Antibody Fv mutants against a Halomonas PqqD family chaperone

The target is a PqqD family peptide modification chaperone from Halomonas.

Target sequence: MQKQLDISCCVQRAVSPLSSQVGDDLVLLSVERGMYYGVPVVGRRIWELMDKQVAISAICDQLMREFTVDRDTCENQVLDFIGQLEEEKLVKLVVSI

Starting Fv, numbered sequentially along each chain (H: heavy, L: light; target residues have no prefix): VH: EVQLQQSGPELVKPGASVKMSCKASGYIFELSIMHWVKQKPGQGLEWIGYINYILNQIKYNEKFKGKATLTSDKSSSTAYMELSSLTSEDSAVYYCARRTTMDYWGQGTLVTVSA VL: DIVMTQSPATLSVTPGDRVSLSCRASQSISNKLHWYRQKSHESPRLLIKYATTLESGIPSRFSGSGSGSDFTLSINSVEPEDVGVYYCQNSNSVPLTFGSGTKLEIK

Co-folded model of the target and the binder:
């Protein structure tokens, strides 16, 4: 699953999860899975960037402007984050170049 | 550069507890997973559990529930593991390792339980 | 729990040999199988992720193959620094489990 993602993929938030902010965290409710998720501050930022279809590489470009992290590390961590959210059906992968 | 720096060796008595640390640097701590792995001298690797910071989840190998407690301090990018009610079976090297693929490992913390 | 079975337990070779290390999962784990090498007195080091993907910085003489329940780590031409214990690891489900290891030695 995670091995199939790369930075050229595009992603978007799934429409079905409900979201609310509780303190600094984002709380997601997956109606499909019947689960609540707590997403810390940096993950919340990535969630915001996926409001519309966006390339994973573009997410990394923006995070590198906001955080001190090298490119390879940023790409690996964003791919990890998105891979886990996709497994929970919180995001959708779309084919895009 | 990614680094995982673990706390120094511990010599402890049976029945005591020990808390060890794993300080992370070079990556965004909250966008990762931290695993803990046990290795008894001359033996293989045994997964203890993880904290998944991405989805805010903690999971334990059932074998270590009640033995190991995983915590962290996000402000210092440090993961902790506490081992309780120590016996000689707990004498081992304990590693922290990040991500599902465990691409970076700490240097290990040696725990020796001795009367 | 998914049991990871490695064979052989010990492999004694001459530098330059081509070797293959076997790892079998007790049920299908898709491609969620990773290989590590642990040299004496060192932490494990990731070699191959997701059955076939070479980790950055690992020599190209290492390769991985297989999917489902049968996996192989191959070393095209063994070098003296390849001595150590090789572990496979399941990441398909909790608990994550390691094989018992294959010890690679030089004759």
């Amino acid at each position: 699953m995670q091995k199939q993602l790369d930075i050229s993929c595009c992603v978007q938030r799934a429409v079905s999860p409900l979201s609310s902010q509780v303190g600094d965290d984002l709380v997601l409710l997956s109606v499909e899975r019947g689960m609540y998720y707590g997403v810390p501050v940096v993950g919340r930022r990535i969630w915001e960037l996926m409001d519309k279809q966006v390339a994973i590489s573009a997410i990394c470009d923006q995070l590198m402007r906001e955080f001190t992290v090298d490119r390879d590390t940023c790409e690996n961590q964003v791919l990890d984050f998105i891979g886990q959210l996709e497994e929970e059906k919180l995001v959708k992968l779309v084919v895009s170049i | 550069e990614v680094q995982l720096q673990q706390s120094g060796p511990e010599l402890v008595k049976p029945g005591a507890s020990v808390k060890m640390s794993c300080k992370a640097s070079g990556y965004i701590f909250e966008l990762s997973i931290m695993h803990w792995v046990k290795q008894k001298p001359g033996q293989g690797l045994e997964w203890i559990g993880y904290i998944n910071y991405i989805l805010n989840q903690i999971k334990y190998n059932e074998k270590f529930k009640g033995k190991a407690t995983l915590t962290s301090d996000k402000s210092s990018s440090t993961a902790y593991m506490e081992l309780s009610s120590l016996t000689s079976e707990d004498s081992a090297v304990y590693y922290c390792a990040r991500r599902t693929t465990m691409d970076y490992w700490g240097q290990g913390t040696l725990v020796t339980v001795s009367a | 729990d998914i049991v990871m079975t490695q064979s052989p337990a010990t492999l004694s070779v001459t530098p330059g040999d081509r070797v293959s290390l076997s790892c079998r999962a007790s049920q299908s784990i898709s491609n969620k199988l990773h290989w590590y090498r642990q040299k004496s007195h060192e932490s494990p080091r990731l070699l191959i992720k997701y059955a076939t993907t070479l980790e950055s910085g690992i020599p190209s003489r290492f390769s991985g193959s297989g999917s489902g329940s049968d996996f192989t780590l191959s070393i095209n031409s063994v070098e003296p620094e390849d001595v150590g214990v090789y572990y496979c690891q399941n990441s398909n489900s909790v608990p994550l489990t390691f094989g018992s290891g294959t010890k690679l030695e030089i004759k």

All structures and binding effects here are model predictions, and experiments might show something different.

1. The first mutation was H:Arg99→Lys in CDR-H3, where the arginine lay against Asn76 and formed a salt bridge with Asp80 on a target helix. Predicted affinity was lower than for the starting design, which remained the incumbent. The lysine hydrogen-bonded to Asn76 and touched Asp80 without bridging to it. It probably kept the burden of a long, flexible side chain while giving up the charge pairing.

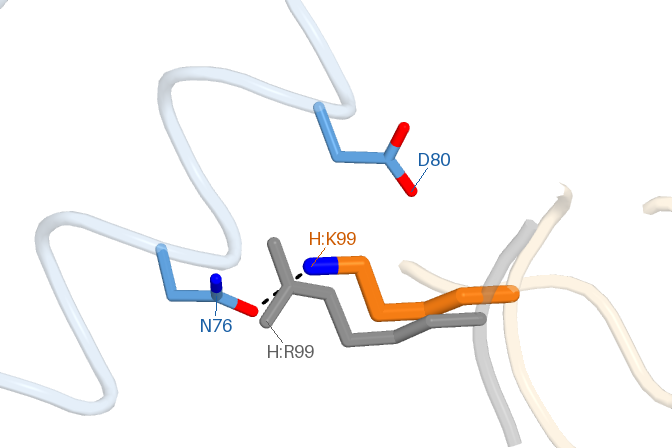
H:Arg99→Lys near Asn76 and Asp80, with the old side chain gray, the new one orange and target residues blue. Only one of the repeated predictions is pictured each time, with dashes for its possible hydrogen bonds; only those that persist from model to model count as bonds in the text.

2. H:Leu55→Ser replaced a CDR-H2 leucine that rested against Tyr37, on a target strand, and Glu88, on a helix. The mutant had far lower predicted affinity and was dropped. It could not be placed reliably on the target, so its contacts are unknown. A small polar side chain would presumably leave the surface beside Tyr37 uncovered.

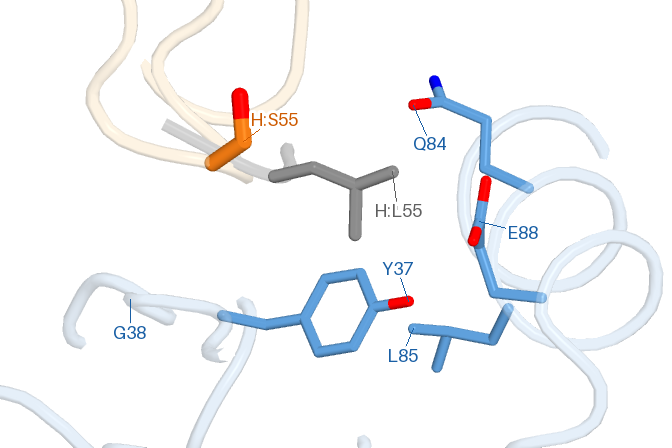
H:Leu55→Ser with Tyr37, Leu85 and Glu88.

3. H:Leu55→Tyr put an aromatic ring in place of the same leucine, next to Tyr37 and Glu88. Again the predicted affinity was much lower, and the incumbent stood. This model also gave no trustworthy binding orientation. With both serine and tyrosine faring badly, the site seemed to need a nonpolar group of about leucine's size.

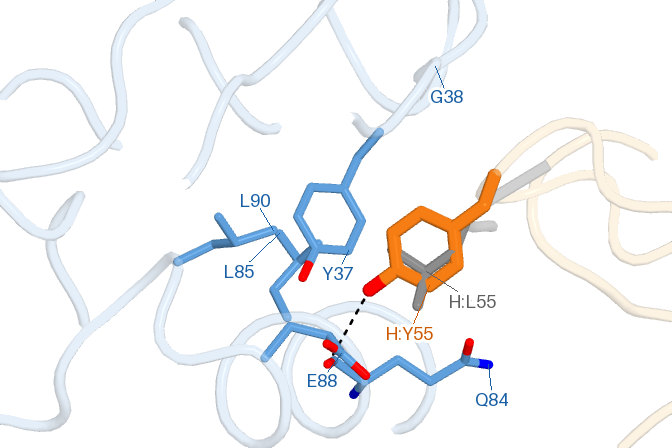
H:Leu55→Tyr with Tyr37, Leu85, Glu88 and Leu90.

4. H:Arg99→Ser removed the arginine that touched Asn76 and paired with Asp80. Predicted affinity came out higher, making this the new incumbent. The serine only grazed Asp80, but neighboring H:Thr100 gained a hydrogen bond to that aspartate, while H:Glu30 lost contact with Pro40. The salt bridge was evidently dispensable. A short side chain may have let the loop settle against the helix in a way that neither arginine nor lysine allowed.

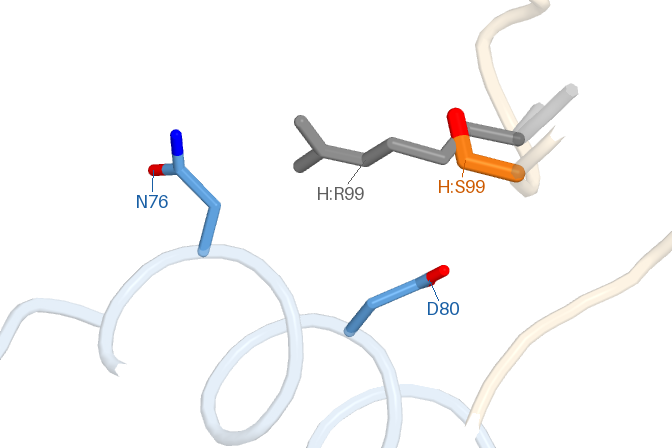
H:Arg99→Ser beside Asn76 and Asp80.

5. In CDR-L1, L:Lys32→Arg exchanged one basic residue for another at a salt bridge with Glu87. Predicted affinity was about the same, so the incumbent kept its lysine. Arginine made the same bridge, suggesting that either positive group could serve this glutamate.

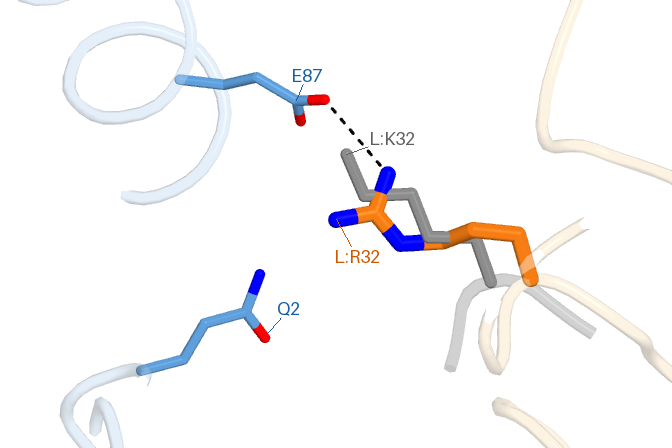
L:Lys32→Arg with Gln2 and Glu87.

6. H:Thr100→Tyr changed a CDR-H3 threonine that hydrogen-bonded to Asp80 and Gln84 and also engaged Asp80 through its backbone. The result was lower predicted affinity, and threonine stayed. Tyrosine found no lasting contact with the target. Elsewhere, H:Leu55 settled against Glu88 and H:Ile28 left Val69. Threonine holds its hydroxyl close to the backbone, whereas tyrosine probably carried it too far out to reach the same partners.

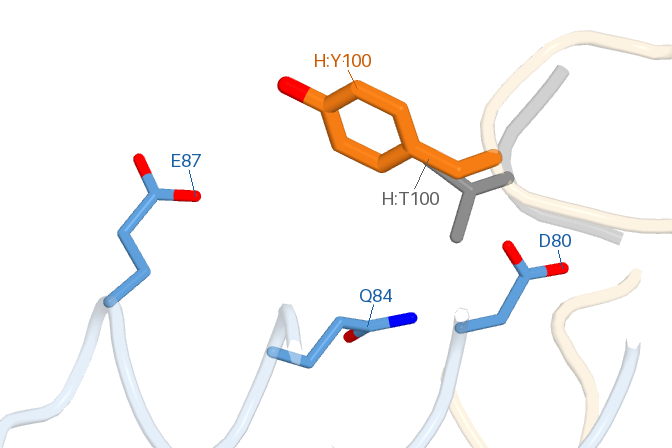
H:Thr100→Tyr with Asp80, Gln84 and Glu87.

7. Next came H:Leu55→Met. In the incumbent, this leucine only brushed Tyr37, Gly38, Gln84, Leu85 and Glu88. The methionine mutant was lower in predicted affinity and was not kept. It made fuller contact with Tyr37, Leu85 and Glu88, so the contacts alone did not explain the loss. Its nonpolar character may be why it suffered less than serine or tyrosine, with its extra flexibility a possible cost relative to leucine.

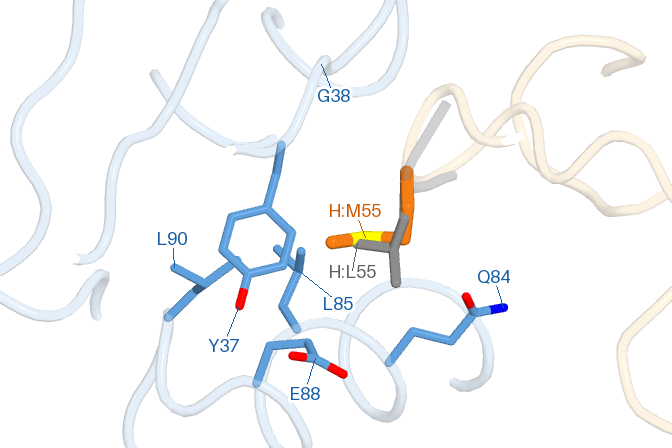
H:Leu55→Met among Tyr37, Gly38, Gln84, Leu85 and Glu88.

8. L:Leu96→Tyr altered a CDR-L3 residue that had no persistent target contact. Predicted affinity was essentially unchanged, and the incumbent was retained. The tyrosine did not engage the target either, so the position was probably too distant for added bulk to matter.

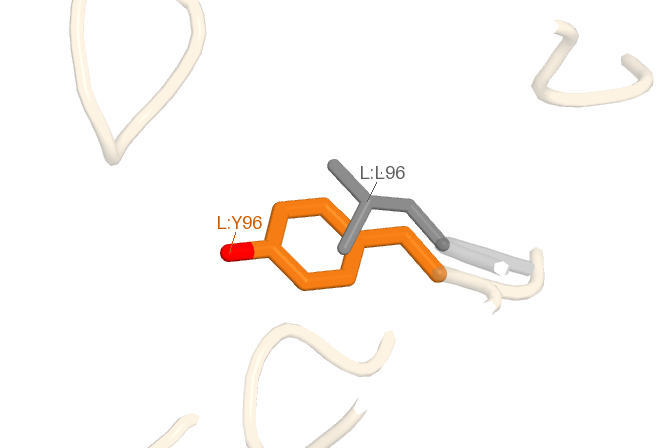
L:Leu96→Tyr, with no target residue near enough to be drawn.

9. H:Ile54→Pro changed the CDR-H2 residue lying against Asp80, Phe81 and Gln84. This mutant had higher predicted affinity and took over as the incumbent, carrying H:Ser99 with it. Proline retained only the Phe81 contact, but the surroundings shifted. H:Glu30 gained a hydrogen bond to the Val41 backbone, H:Ile33 met Gln84, and H:Arg98 bonded to Asn76. Meanwhile H:Ile28 left Phe67, and H:Leu31 lost its backbone bond to Gln77. The compact ring may have stiffened the loop and let neighboring loops seat better.

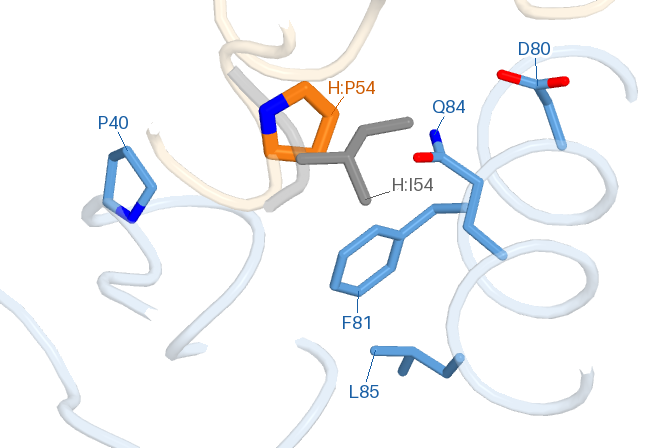
H:Ile54→Pro with Asp80, Phe81 and Gln84.

10. H:Leu55→Ser was tested again, now next to the proline, with the leucine resting on Tyr37. Predicted affinity was far lower than the incumbent's, and leucine stayed. As before, no dependable bound arrangement emerged. The apparent need for a nonpolar side chain here had survived the change next door.

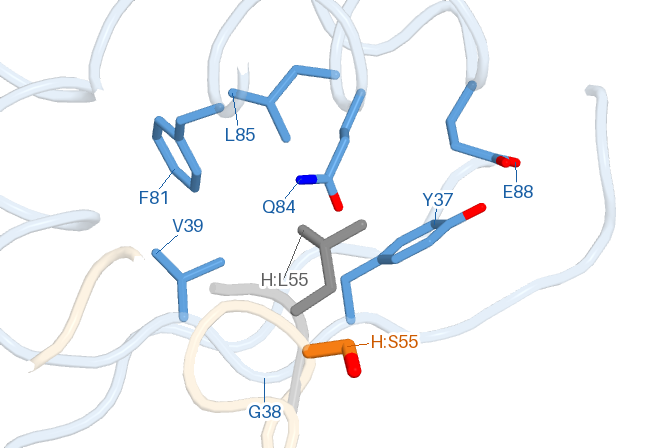
H:Leu55→Ser beside Tyr37, Gly38, Phe81 and Leu85.

11. H:Asn56→Val replaced a CDR-H2 asparagine that sat against Gly38 and shared a backbone-to-backbone hydrogen bond with it. With valine the predicted affinity was lower, so the mutation was discarded. Valine touched Gly38 and Pro40, but the backbone bond was gone, as was the bond from H:Glu30 to Val41. A side chain branched so near the backbone may have disturbed the geometry needed to pair with the target strand.

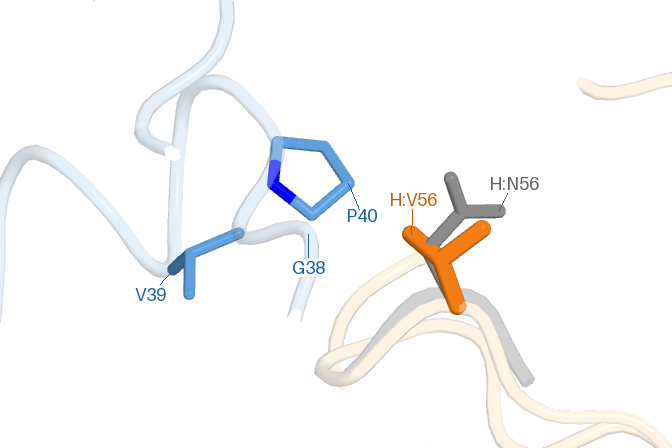
H:Asn56→Val with Gly38, Val39 and Pro40.

12. H:Pro54→Phe substituted an aromatic ring for the proline lying on Phe81. Much lower predicted affinity followed, and the incumbent held. Phenylalanine reached Val39 and Leu85 as well as Phe81. However, the H:Asn56 backbone bond to Gly38, the H:Arg98 bond to Asn76 and the H:Ile28 contact with Val69 all disappeared. The large ring probably gained its local contacts by pushing the rest of the binder out of position.

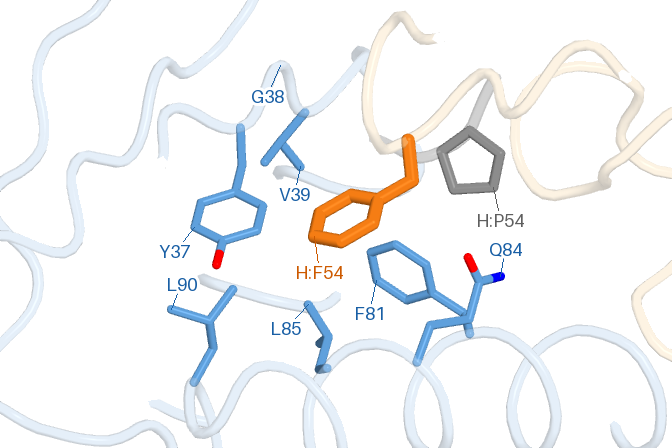
H:Pro54→Phe with Val39, Phe81 and Leu85.

13. H:Asn52→Thr shortened a CDR-H2 side chain that hydrogen-bonded to Gln84. The mutant's predicted affinity was far lower, and asparagine was kept. Threonine scarcely reached Gln84, which H:Leu55 now touched. H:Leu31 lost contact with Gln77, and the bonds from H:Asn56 to Gly38 and from H:Arg98 to Asn76 broke. Such scattered losses suggested that the asparagine helped position the loops as well as supplying its own hydrogen bond.

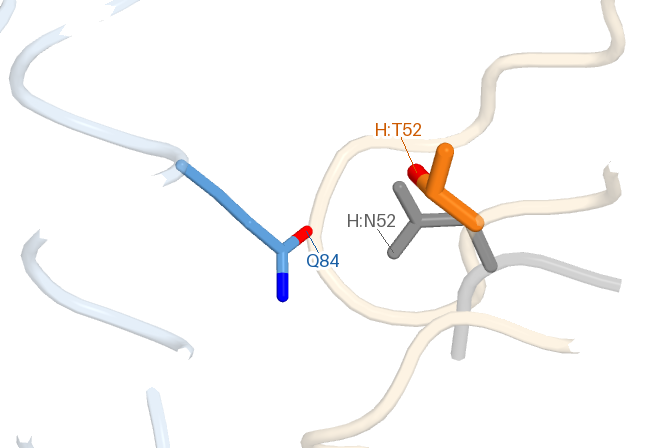
H:Asn52→Thr beside Gln84.

14. L:Lys32→Arg was revisited in the proline-containing incumbent, whose lysine still paired with Glu87. There was no appreciable change in predicted affinity, and the lysine remained. Arginine preserved the salt bridge and added a hydrogen bond to Gln2. That bond, to a loop at the target's N-terminal end, may have been too exposed to contribute much.

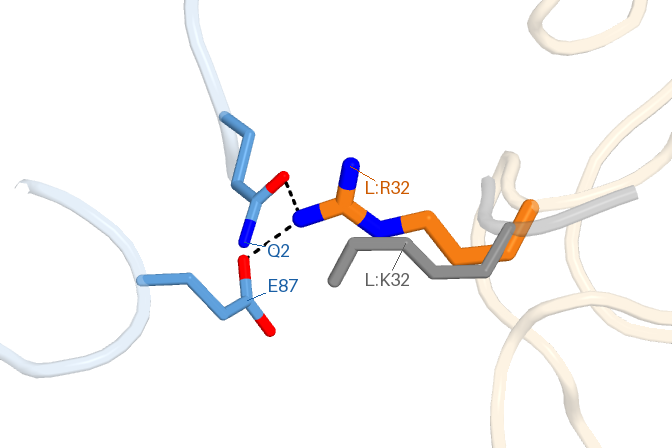
L:Lys32→Arg with Gln2 and Glu87.

15. H:Arg98→Glu reversed the charge of a CDR-H3 residue that hydrogen-bonded to Asn76. Predicted affinity ended up lower, leaving the incumbent in place. The glutamate made no stable target contact, and H:Glu30 lost its bonds to the backbone of Val41 and Val42. New contacts of H:Val2 with Thr73, H:Ile28 with Phe67 and H:Leu55 with Gln84 did not compensate. Glutamate is shorter and lacks arginine's hydrogen-bond donors, which likely cost it the link to Asn76.

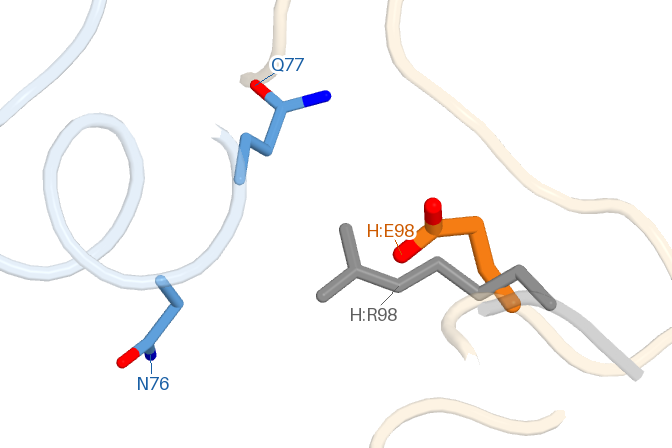
H:Arg98→Glu near Asn76 and Gln77.

16. In CDR-H1, H:Ile33→Ser trimmed an isoleucine that leaned on Gln84. This gave lower predicted affinity and was not carried forward. The serine had no consistent target contact, although adjacent H:Ser32 picked up a hydrogen bond to Gln77. Isoleucine's bulk probably mattered for covering Gln84, since even a polar side chain has a hydrocarbon stem to rest against.

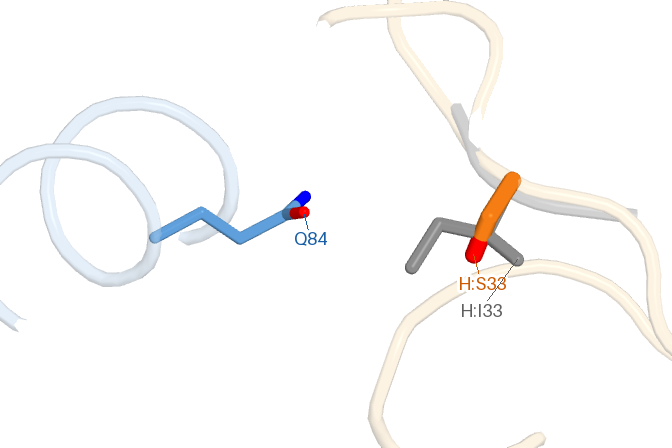
H:Ile33→Ser beside Gln84.

17. H:Asn56→Ser returned to the asparagine that touched Gly38 and paired with its backbone. Predicted affinity was higher, and the mutant became the incumbent. Serine kept both interactions and added a side-chain hydrogen bond to the Gly38 backbone. Glycine leaves a strand's backbone accessible, and a short hydroxyl seemed better suited to it than asparagine's longer amide or valine's methyl groups.

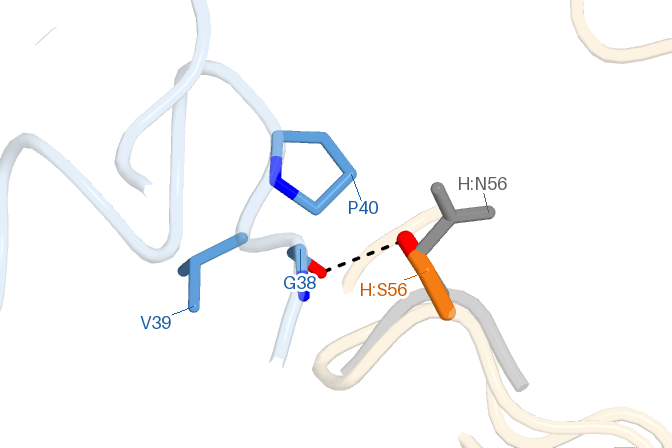
H:Asn56→Ser with Gly38, Val39 and Pro40.

18. H:Pro54→Leu placed a branched aliphatic side chain where proline touched Phe81. The predicted affinity was much lower, so proline was retained. Leucine contacted both Phe81 and Gln84, but H:Arg98 and H:Asp103 each lost a hydrogen bond to Asn76. Isoleucine, phenylalanine and leucine had all touched more of the target than proline, and all had fared worse. That pointed to compactness or backbone shape as the deciding property.

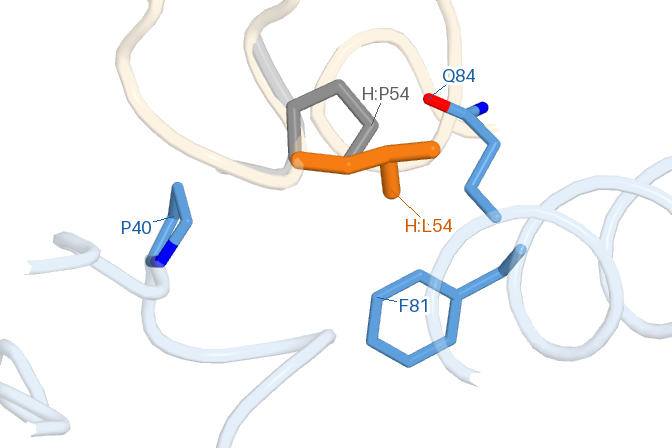
H:Pro54→Leu with Pro40, Phe81 and Gln84.

The best design overall was mutant 17, which combined H:Ile54→Pro/H:Asn56→Ser/H:Arg99→Ser. Its predicted affinity was far higher than that of the starting Fv, and its interface was modelled with confidence.

Final sequence: VH: EVQLQQSGPELVKPGASVKMSCKASGYIFELSIMHWVKQKPGQGLEWIGYINYPLSQIKYNEKFKGKATLTSDKSSSTAYMELSSLTSEDSAVYYCARSTTMDYWGQGTLVTVSA VL: DIVMTQSPATLSVTPGDRVSLSCRASQSISNKLHWYRQKSHESPRLLIKYATTLESGIPSRFSGSGSGSDFTLSINSVEPEDVGVYYCQNSNSVPLTFGSGTKLEIK

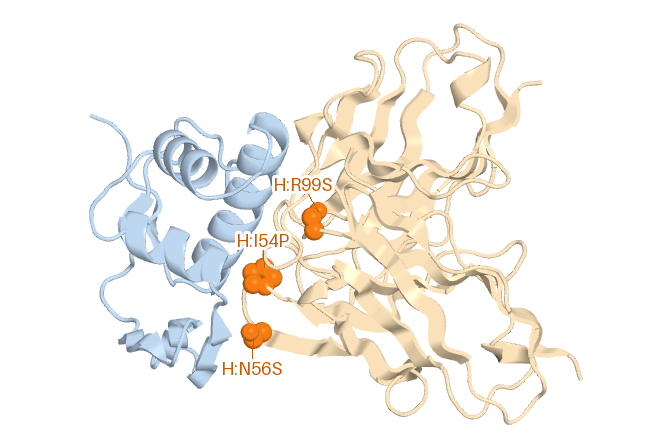
The final complex, with the target pale blue, the binder pale orange and side chains that differ from the start as orange spheres.

In that model, the heavy chain made most of the contacts. H:Leu31 lay against Val42, Ile46, Gln77 and Phe81, flanked by H:Tyr27 and H:Ile28, while H:Glu30 bonded to the backbone of Val41 and Val42. None of these binder residues was mutated, so their preferences remained untested.

At the target's Tyr37–Gly38 strand, the predictions favored leucine at H:55 and serine at H:56, with both backbones bonded to Gly38. Along the helix from Asn76 to Glu87, they favored compact proline at H:54 against Phe81, and asparagine at H:52 and isoleucine at H:33 for Gln84. Asp80 was best served by threonine at H:100 beside a small serine at H:99, and Asn76 by arginine at H:98. Lysine and arginine at L:32 suited Glu87 about equally.

The predictions disfavored larger hydrophobic residues at H:54, serine, tyrosine or methionine at H:55, and valine at H:56. They also went against threonine at H:52, serine at H:33, glutamate at H:98, long basic side chains at H:99 and tyrosine at H:100. Overall, they favored compact side chains that preserved the surrounding hydrogen bonds over substitutions that simply touched more of the target.